The target is a DUF4364 family protein from Bacillota.

Target sequence: MIHDENTNNKLLVLFVLEKLEMPVSEDLLLEMCSIDNNWIPYLYCKQVINEIIQSGLATKISSQSSRTPLVSLTSDGRICLAHFYNDIPLSTQDEVKEFVKQHRINYRKKQEFISDYFKNNDGSYTVSLKIMEVTQTLIDLKLVVATRAIATSIAANWNEKAPEVYRMLYEQLVEN

Starting binder, a 73-residue minibinder: RRRDRRLKAIYVYRIEYKGRKYVVIVFVFEDGSRRVYPYELDDDLDFDEDDLRFFRRLARKHGRVYIIDIRLR

In silico complex, binder last:
């Protein structure tokens, strides 16, 4: 009984981390799982977060903001979740997906999407694309393109496309 | 949010009774319903200064989070 509940709580936290697709603080994880949604009782959620970190299914990483360490899913955590994915009730999966979707909308309101371009000595153009969140840079990309028309088009589309580019980069580079 | 029950308040009771320590966290919802989470504290399950900071931060951010110390005989 107790082991089944603890195991289910671990799977749920791993699933939440997977769906977030970005590192998050332990406080945010506790708040969303125990306070906002009541998926896991508070002290058991704290215990589970510590246990998945100790077992290498998640890891703490340094934040550029340096307020608190961030928690991120590891390759082992992804493998574990993939094997037991079906043990998470579908209704719970849907709740997590919807909450994360709404949370990302709030992140968009706090983020600034900055684009600019400049001409290089060889006549090409460098396009600078940034995602800024309050005090830190989340993405800083440089693209070299042949013409001003291409540079202008990329810069003009950044506000609309930036969140998807961030998600895509994170998924491709962190998942493995 | 269109979820069923909107949270109204959180009460964190820290209780000492006959040398044993307990925490009871009570969620009170706008419709008057409650969820009650009792914990008996031990070496493996504890409520420490990090937990106090977490709930104090919640109190600053959202209000209506109360930490109450109770000693019983």
């Amino acid at each position: 009984m107790i082991h089944d509940e603890n195991t289910n709580n671990k799977l749920l936290v791993l699933f939440v981390l997977e769906k977030l697709e970005m590192p998050v603080s332990e406080d945010l994880l506790l708040e969303m799982c125990s306070i906002d949604n009541n998926w896991i009782p508070y002290l058991y959620c704290k215990q589970v977060i510590n246990e998945i970190i100790q077992s290498g299914l998640a890891t703490k990483i340094s934040s550029q903001s340096s307020r608190t360490p961030l928690v991120s899913l590891t390759s082992d955590g992804r493998i574990c979740l993939a094997h037991f994915y079906n043990d998470i009730p579908l209704s719970t999966q849907d709740e997590v997906k919807e909450f994360v979707k709404q949370h990302r909308i709030n992140y968009r309101k706090k983020q600034e999407f900055i684009s600019d371009y400049f001409k290089n000595n060889d006549g090409s153009y460098t396009v600078s694309l940034k995602i800024m969140e309050v005090t830190q840079t989340l993405i800083d990309l440089k693209l070299v393109v042949a013409t001003r028309a291409i540079a202008t088009s990329i810069a003009a589309n950044w506000n609309e496309k930036a969140p998807e580019v961030y998600r895509m980069l994170y998924e491709q580079l962190v998942e493995n | 949010r269109r979820r069923d029950r909107r949270l109204k308040a959180i009460y964190v009771y820290r209780i000492e009774y006959k040398g044993r320590k307990y925490v009871v966290i009570v969620f009170v919802f706008e419709d008057g319903s409650r969820r009650v989470y009792p914990y008996e504290l031990d070496d493996d399950l504890d409520f420490d200064e990090d937990d106090l900071r977490f709930f104090r931060r919640l109190a600053r951010k959202h209000g209506r989070v109360y930490i109450i110390d109770i000693r019983l005989r």

All structures, contacts and rankings described here are computed, and none has been measured.

### Arg1, Phe27 and Phe55

The first mutant carries Arg1→Trp + Phe27→Gly + Phe55→Glu, and its parent is the starting design. Arg1 lies in the N-terminal loop and has no lasting contact with the target. Phe27, on strand 2, rests against the target's Ile35, and Phe55, on helix 1, lies against the target's Tyr42.

The combination is predicted to be strongly deleterious, so the parent is kept. The model no longer places the mutant on the target with any confidence, so there are no new contacts to read. A likely reason is the loss of two aromatic side chains from the interface, one replaced by no side chain at all and the other by a charge. The three mutations are not separated.

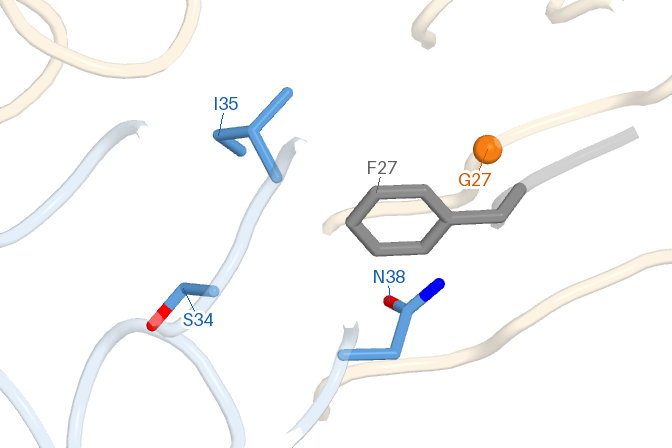
Phe27→Gly laid onto the earlier design's pose, with the old side chain gray, the new residue orange and the target's Ser34, Ile35 and Asn38 blue. Here and below, any dashes link polar atoms that lie close in one sampled model; only those that persist from model to model count as bonds in the text.

### Tyr39, Asp51 and Leu58

The next mutant combines Tyr39→Ile + Asp51→Glu + Leu58→Phe. In the parent, Tyr39 on strand 3 covers the target's Pro41, Leu43 and Tyr44, and its side chain hydrogen-bonds to the backbone of Tyr42. Asp51, on helix 1, hydrogen-bonds to the target's Tyr42 and forms a salt bridge with Lys46. Leu58, further along the helix, sits against the target's Glu31 and Ile35.

Computed binding goes down, and the parent stands. The binder is modelled in a different pose, in which none of the three new residues keeps a lasting contact. Ile39 lacks both the ring and the hydroxyl of tyrosine, which may weaken the hold on this patch, but the contacts cannot say which mutation moves the binder.

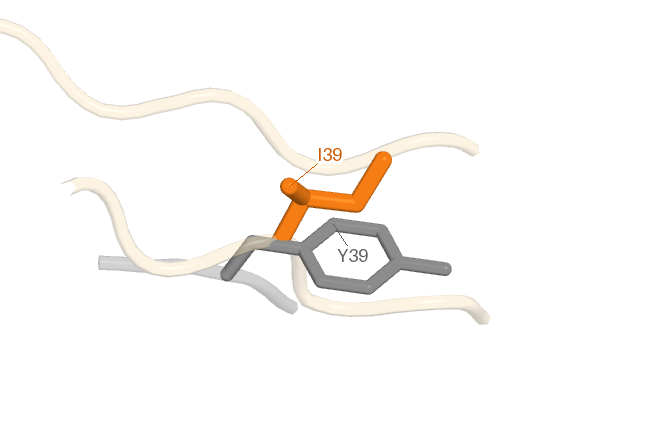
Tyr39→Ile, with the old binder laid onto the new pose; no target residue is close enough to be drawn.

### Leu7, Tyr39 and Leu45

Here the mutations are Leu7→Asp + Tyr39→Phe + Leu45→Glu. Leu7, in the N-terminal loop, only grazes the target's Ile35. Tyr39 has the contacts just described, and Leu45, in the loop after strand 3, lies against the target's Leu43 and Tyr44.

This mutant ranks far worse than the parent, which remains in place. Again no reliable placement on the target is predicted, so the new contacts are unknown. Two apolar residues have become acidic, and a charge at position 45 probably sits poorly beside the target's Leu43. The effect of Tyr39→Phe cannot be judged from this combination.

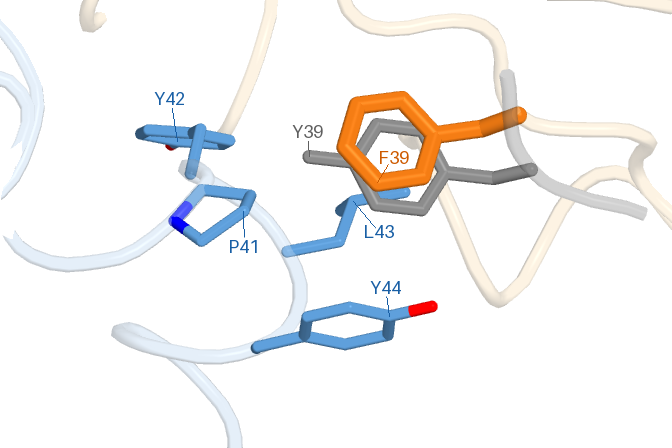
Tyr39→Phe, with the target's Pro41, Tyr42, Leu43 and Tyr44.

### Tyr39, Phe54 and Phe55

This mutant has Tyr39→Arg + Phe54→Tyr + Phe55→Ile. Phe54 is among the most deeply engaged residues of the parent: from helix 1 it touches the target's Asp27, Leu30, Glu31, Ile35 and Tyr42. Its neighbor Phe55 meets Tyr42, and Tyr39 covers the Pro41 to Tyr44 stretch.

The prediction is a loss, and the parent is retained. The binder settles in another pose, and all three substituted positions lose their lasting contacts. One plausible factor is the charge that arginine brings to a patch previously covered by an aromatic ring. Whether Tyr54 or Ile55 would be tolerated alone stays open.

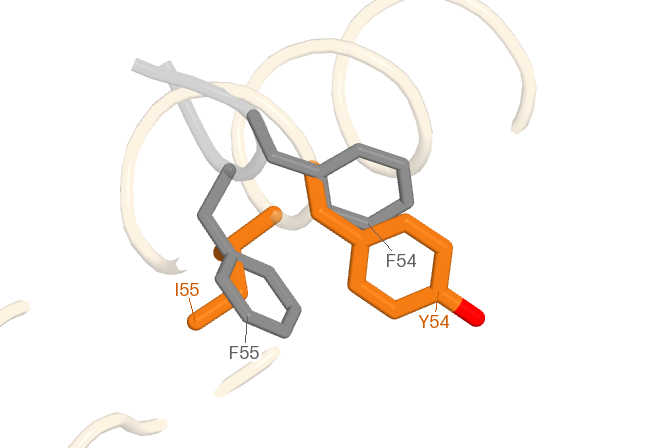
Phe54→Tyr and Phe55→Ile, with the old binder laid onto the new pose; no target residue is close enough to be drawn.

### Leu45, Phe47 and Phe54

The mutations are Leu45→Ile + Phe47→Leu + Phe54→His. Leu45 and Phe47 share the loop between strand 3 and helix 1, where both contact the target's Leu43 and Leu45 also reaches Tyr44. Phe54 has the broad contacts listed above.

A large predicted loss follows, and the parent is unchanged. Ile45 keeps its contacts and adds the target's Gln47, whereas Leu47 has only a marginal touch on Leu43. His54 gains hydrogen bonds to Tyr42 and to the backbone of Asp27, but gives up Glu31 and Ile35. The pose also shifts, and Asp51 loses its hydrogen bond to Tyr42. The new polar contacts evidently do not compensate in the prediction, perhaps because histidine is more polar than the phenylalanine it replaces.

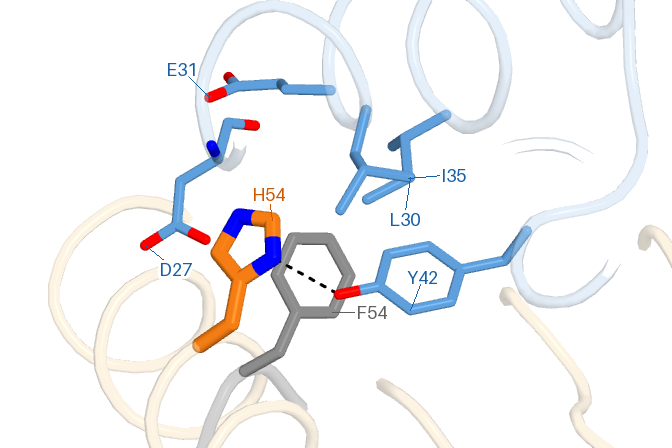
Phe54→His, with the target's Asp27, Leu30, Glu31, Ile35 and Tyr42.

### Phe27, Tyr37 and Asp48

Phe27→Tyr + Tyr37→Gln + Asp48→Glu make up this mutant. Phe27 touches the target's Ile35, Tyr37 on strand 3 touches Pro41, and Asp48, in the loop before helix 1, pairs with the target's Lys46.

The set is predicted to be neutral, and the parent is not replaced. Tyr27 still covers Ile35, and Glu48 keeps the salt bridge to Lys46. Gln37 stays on Pro41 and adds a hydrogen bond to the backbone of Tyr42. Each replacement preserves the main character of the old contact, an aromatic ring at 27 and a negative charge at 48, which probably explains the small effect.

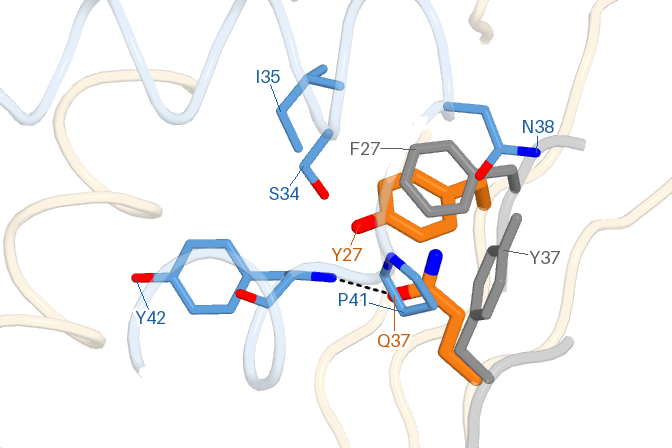
Tyr37→Gln and Phe27→Tyr, with the target's Ser34, Ile35, Asn38, Pro41 and Tyr42.

### Phe29, Tyr39 and Asp46

This mutant carries Phe29→Trp + Tyr39→Phe + Asp46→Thr. Phe29, on strand 2, makes slight contact with the target's Asn38. Tyr39 covers Pro41, Leu43 and Tyr44 and bonds to the backbone of Tyr42. Asp46, in the loop after strand 3, lies at the edge of Leu43 and Lys46.

The mutant ranks better and becomes the new parent. Phe39 loses the tyrosine's hydrogen bond but still covers Pro41, Leu43 and Tyr44, and now Tyr42 as well. The backbone of Thr46 hydrogen-bonds to the target's Lys46, while Trp29 only skims Ile35. Elsewhere, Arg35 gains hydrogen bonds to the backbone of Ser34 and Ile35, although Asp48 loses its salt bridge. Phe39 keeps the aromatic surface, so the hydroxyl appears dispensable here. The gain itself belongs to the three mutations together.

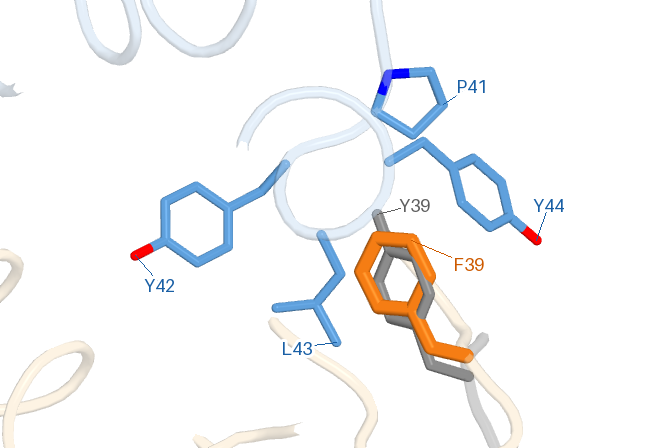
Tyr39→Phe, with the target's Pro41, Tyr42, Leu43 and Tyr44.

### Arg2, Phe27 and Leu45

On the new parent, the mutations are Arg2→Met + Phe27→His + Leu45→Tyr. Arg2, in the N-terminal loop, brushes the target's His103. Phe27 sits on Ile35, and Leu45 now contacts Gln47 as well as Leu43 and Tyr44.

Computed binding goes down, and the parent holds its place. Tyr45 reproduces all of leucine's contacts, and His27 stays on Ile35 while adding a hydrogen bond to Asn38. Met2 has no lasting contact. The pose shifts, however, and Arg35 loses its hydrogen bonds to the backbone of Ser34 and Ile35. That loss may contribute, but the contacts do not show which mutation causes it.

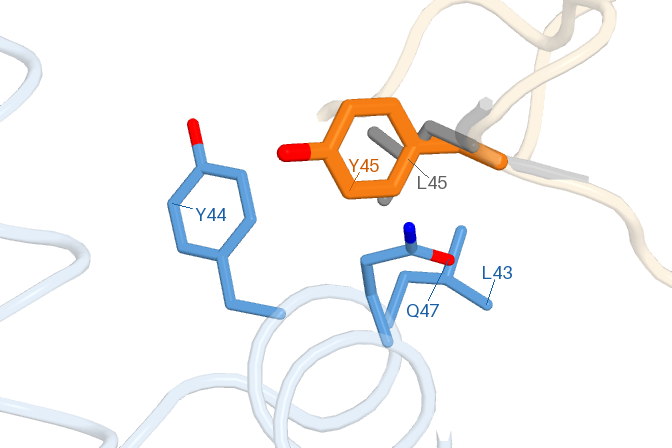
Leu45→Tyr, with the target's Leu43, Tyr44 and Gln47.

### Leu45, Thr46 and Arg64

The next combination is Leu45→Gly + Thr46→Asp + Arg64→Lys. Leu45 contacts the target's Leu43, Tyr44 and Gln47, and the backbone of Thr46 bonds to Lys46. Arg64, on strand 4, has no lasting contact with the target.

The predicted loss is large, and the parent carries on. The mutant has no dependable placement on the target, so its contacts cannot be described. Glycine removes the whole apolar side chain at 45, a likely contributor. Asp46 was present in the starting design, so an acid there is not excluded in every background.

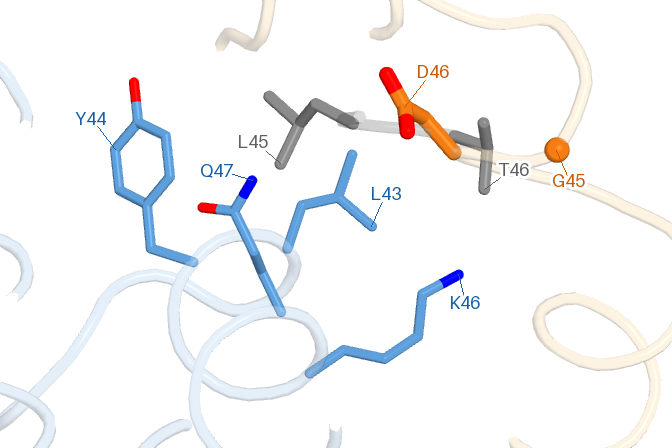
Leu45→Gly and Thr46→Asp laid onto the earlier design's pose, with the target's Leu43, Tyr44, Lys46 and Gln47.

### Arg1, Tyr37 and Leu45

This mutant combines Arg1→Ser + Tyr37→Glu + Leu45→Ile. Arg1 is free of the target. Tyr37 hydrogen-bonds to Asn38 and to the backbone of Ser34, and touches Asn38, Pro41 and Tyr42. Leu45 contacts Leu43, Tyr44 and Gln47.

The combination is predicted to be beneficial and becomes the parent. Glu37 keeps Pro41 and hydrogen-bonds to the backbone of Tyr42, while Ile45 retains every contact of leucine. Arg35 gains a hydrogen bond to Asn38, and Thr46 gains one to Lys46. Glu37 may help by exchanging a large ring for a smaller polar side chain that still reaches the backbone, but its share of the gain is not isolated.

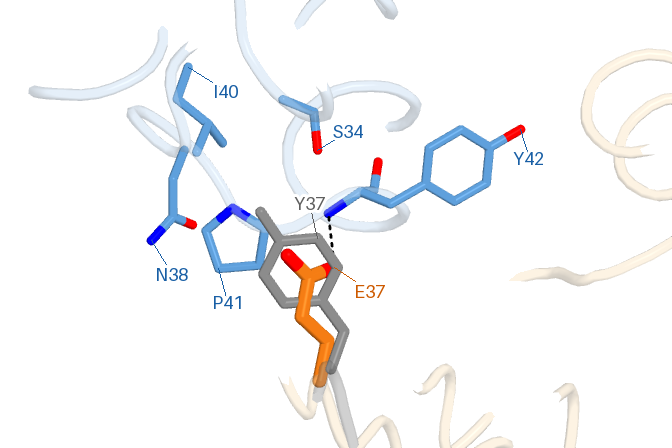
Tyr37→Glu, with the target's Ser34, Asn38, Ile40, Pro41 and Tyr42.

### Arg3, Ile45 and Arg57

Arg3→Lys + Ile45→Leu + Arg57→His are introduced together. Arg3, in the N-terminal loop, lightly touches the target's Asp36, Phe99 and Gln102. Ile45 holds Leu43, Tyr44 and Gln47, and Arg57, on helix 1, forms a salt bridge with Asp27.

The result is neutral by prediction, and the parent stays. Leu45 has the same three contacts as isoleucine, as expected for side chains so alike in size and polarity. Lys3 has no lasting contact, and His57 only grazes Asp27 and Glu31. Arg53 of the binder takes up a salt bridge with Asp27, which may offset the one lost at 57.

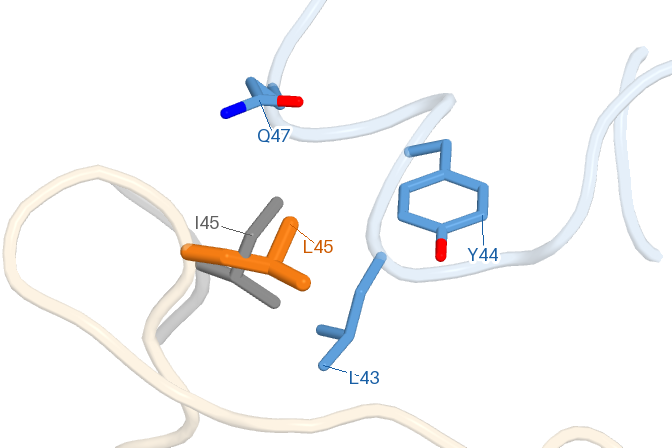
Ile45→Leu, with the target's Leu43, Tyr44 and Gln47.

### Arg3, Phe54 and Phe55

The mutations here are Arg3→Leu + Phe54→Met + Phe55→Val. Arg3 has only its light contacts. Phe54 touches the target's Asp27, Leu30, Ile35 and Tyr42, and Phe55 meets Tyr42.

The mutant ranks far worse, leaving the parent in place. Leu3 finds His103 and Val55 stays on Tyr42, but Met54 keeps only Asp27 of the four contacts. Asp51 also loses its contacts with Tyr42, though not its salt bridge with Lys46. Replacing an aromatic ring with a flexible chain at 54 is the likeliest weakness, though the three mutations are not tested apart.

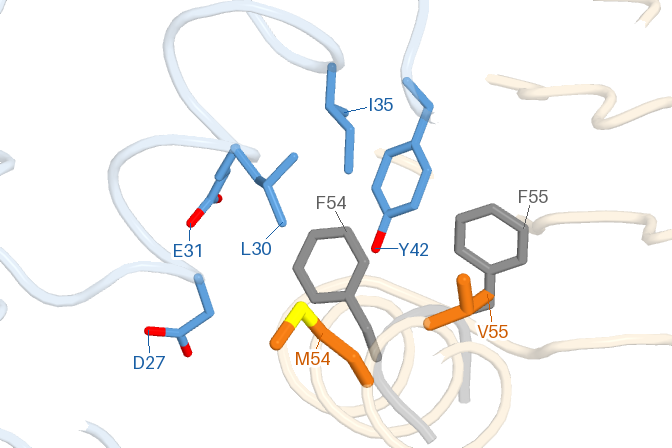
Phe54→Met and Phe55→Val, with the target's Asp27, Leu30, Glu31, Ile35 and Tyr42.

### Trp29, Arg35 and Phe39

This mutant has Trp29→Arg + Arg35→Trp + Phe39→Met. Trp29 scarcely meets the target's Ile35. Arg35, on strand 3, hydrogen-bonds to Asn38 and to the backbone of Ser34 and Ile35. Phe39 covers Pro41 through Tyr44.

A large loss is predicted, and the parent remains. Arg29 gains a hydrogen bond to Asn38, but Trp35 keeps only contact with Asn38 and none of arginine's hydrogen bonds. Met39 retains Leu43 and Tyr44 while losing Pro41 and Tyr42. The missing hydrogen bonds and the lost aromatic ring could each contribute.

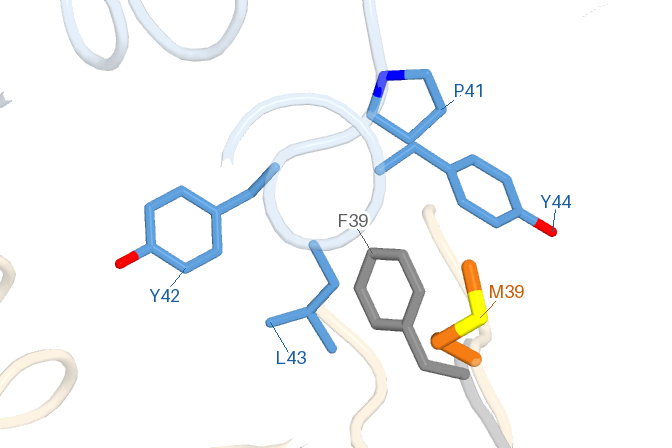
Phe39→Met, with the target's Pro41, Tyr42, Leu43 and Tyr44.

### Phe27, Phe47 and Phe55

Three phenylalanines change at once: Phe27→Val + Phe47→Leu + Phe55→Leu. In the parent they contact the target's Ile35, Leu43 and Tyr42, respectively.

The trio is predicted to be strongly deleterious, and the parent is kept. Val27 has no lasting contact and Leu47 hardly meets Leu43, though Leu55 stays on Tyr42. Phe54, itself unchanged, loses Ile35. The smaller side chains probably cover less of the target, but their individual costs are unknown.

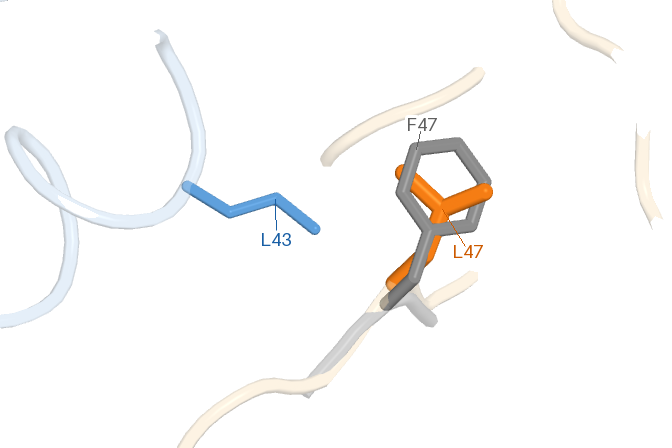
Phe47→Leu, with the target's Leu43.

### Arg2, Arg57 and Ile67

Arg2→Ser + Arg57→His + Ile67→Val form the next mutant. Arg2 lies against the target's Asn37, Arg57 pairs with Asp27, and Ile67, on strand 4, does not engage the target.

The change is predicted to be neutral, so the parent is retained. Ser2 has only a faint contact with Asp36, and His57 has none that lasts. Phe54 loses Ile35, and the binder's Arg53 comes near the target's like-charged Arg67. Given the near-unchanged ranking, the arginine contacts at 2 and 57 seem to add little to computed binding.

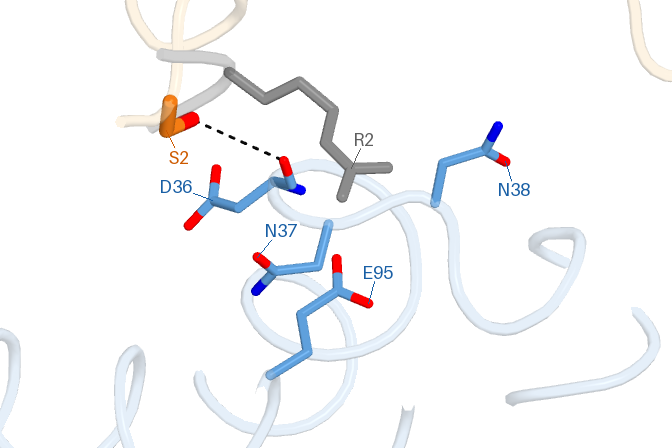
Arg2→Ser, with the target's Asp36, Asn37, Asn38 and Glu95.

### Asp4, Arg34 and Asp44

This mutant carries Asp4→Leu + Arg34→Val + Asp44→Lys. Asp4, in the N-terminal loop, and Arg34, at the start of strand 3, lack lasting contacts with the target. Asp44, in the loop after strand 3, grazes Gln47.

A predicted gain makes this mutant the new parent. Leu4 now touches the target's Asp36, Phe99 and His103. Val34 remains without contact, and Lys44 lies at the margin of Gln47 and Glu51. Ile25 loses Tyr42 and Phe54 loses Ile35, so the gain is not a simple matter of more contacts everywhere. An apolar side chain near Phe99 is a reasonable explanation, but the other two mutations may also contribute.

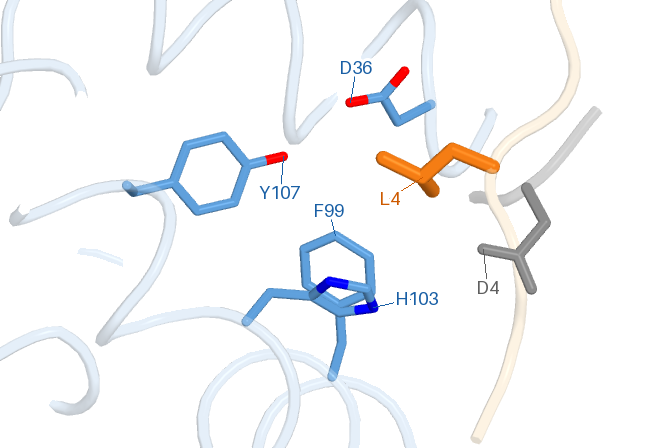
Asp4→Leu, with the target's Asp36, Phe99, His103 and Tyr107.

### Arg2, Lys8 and Pro38

The mutations are Arg2→Ser + Lys8→Arg + Pro38→Val. Arg2 hydrogen-bonds to the target's Asn37. Lys8, on strand 1, is out of contact, and Pro38, on strand 3, just meets Tyr44.

The mutant is predicted to be neutral and does not displace the parent. Ser2 loses the bond to Asn37 and has only slight contact with Gln102 and His103. Arg8 and Val38 behave like the residues they replace, and Phe54 regains Ile35. The hydrogen bond from Arg2 therefore appears to matter little in this background.

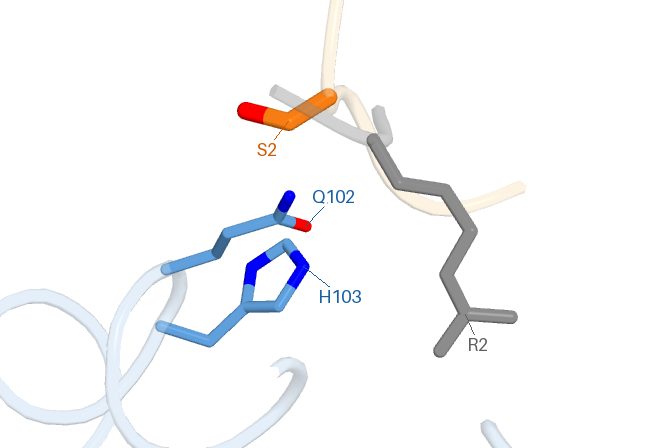
Arg2→Ser, with the old binder laid onto the new pose and the target's Gln102 and His103.

The best design overall is thus the parent that carries Leu4, Val34 and Lys44, together with the earlier Ser1, Trp29, Glu37, Phe39, Ile45 and Thr46. It ranks far better than the starting design, and its interface is predicted with confidence.

Final sequence: SRRLRRLKAIYVYRIEYKGRKYVVIVFVWEDGSVRVEPFELDDKITFDEDDLRFFRRLARKHGRVYIIDIRLR

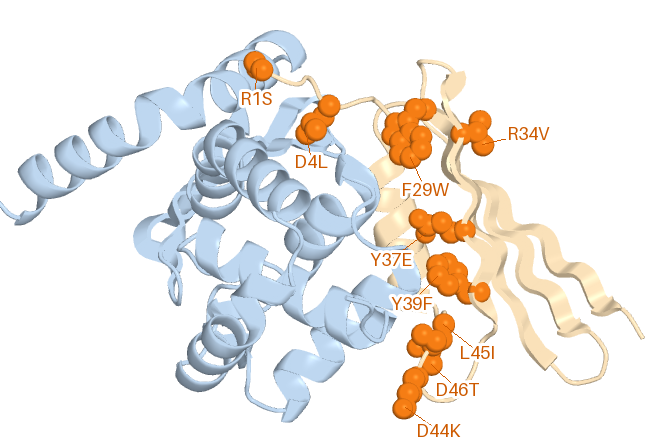
The whole final complex, with the target pale blue, the binder pale orange and the side chains that differ from the start shown as orange spheres.

### What this target wants from a binder

The predictions favor an aromatic and apolar core with polar contacts around it. Phe54 is central, spanning the target's Asp27, Leu30, Glu31 and Tyr42; tyrosine, histidine and methionine there all occur in losing mutants, though never alone. An aromatic ring also suits position 39, over Pro41 to Tyr44, where phenylalanine occurs in a gain and isoleucine, arginine and methionine only in losses. At 27, phenylalanine or tyrosine is the safer choice against Ile35. Keeping Phe47 and Phe55 is prudent, since their replacements appear only in losing combinations.

Position 45 favors a mid-sized apolar side chain against Leu43 and Tyr44. Leucine and isoleucine look interchangeable, while glutamate and glycine accompany large losses. Leu4 offers a further apolar contact near Phe99.

Around this core, an acid at 48 suits the target's Lys46, and Asp51 serves both Lys46 and Tyr42. Arg35 is worth keeping for its hydrogen bonds near Ser34 and Asn38, and Glu37 for its bond to the backbone of Tyr42. Arg2 and Arg57 look more open to change, as each has been replaced twice in neutral mutants.

The predictions advise against placing charge or glycine in the apolar patches, or trimming several aromatic residues at once. They also caution against counting contacts alone: His54 and His27 gain hydrogen bonds within mutants that still rank worse. Because every mutant combines three mutations, these preferences remain inferences about positions, not measured contributions.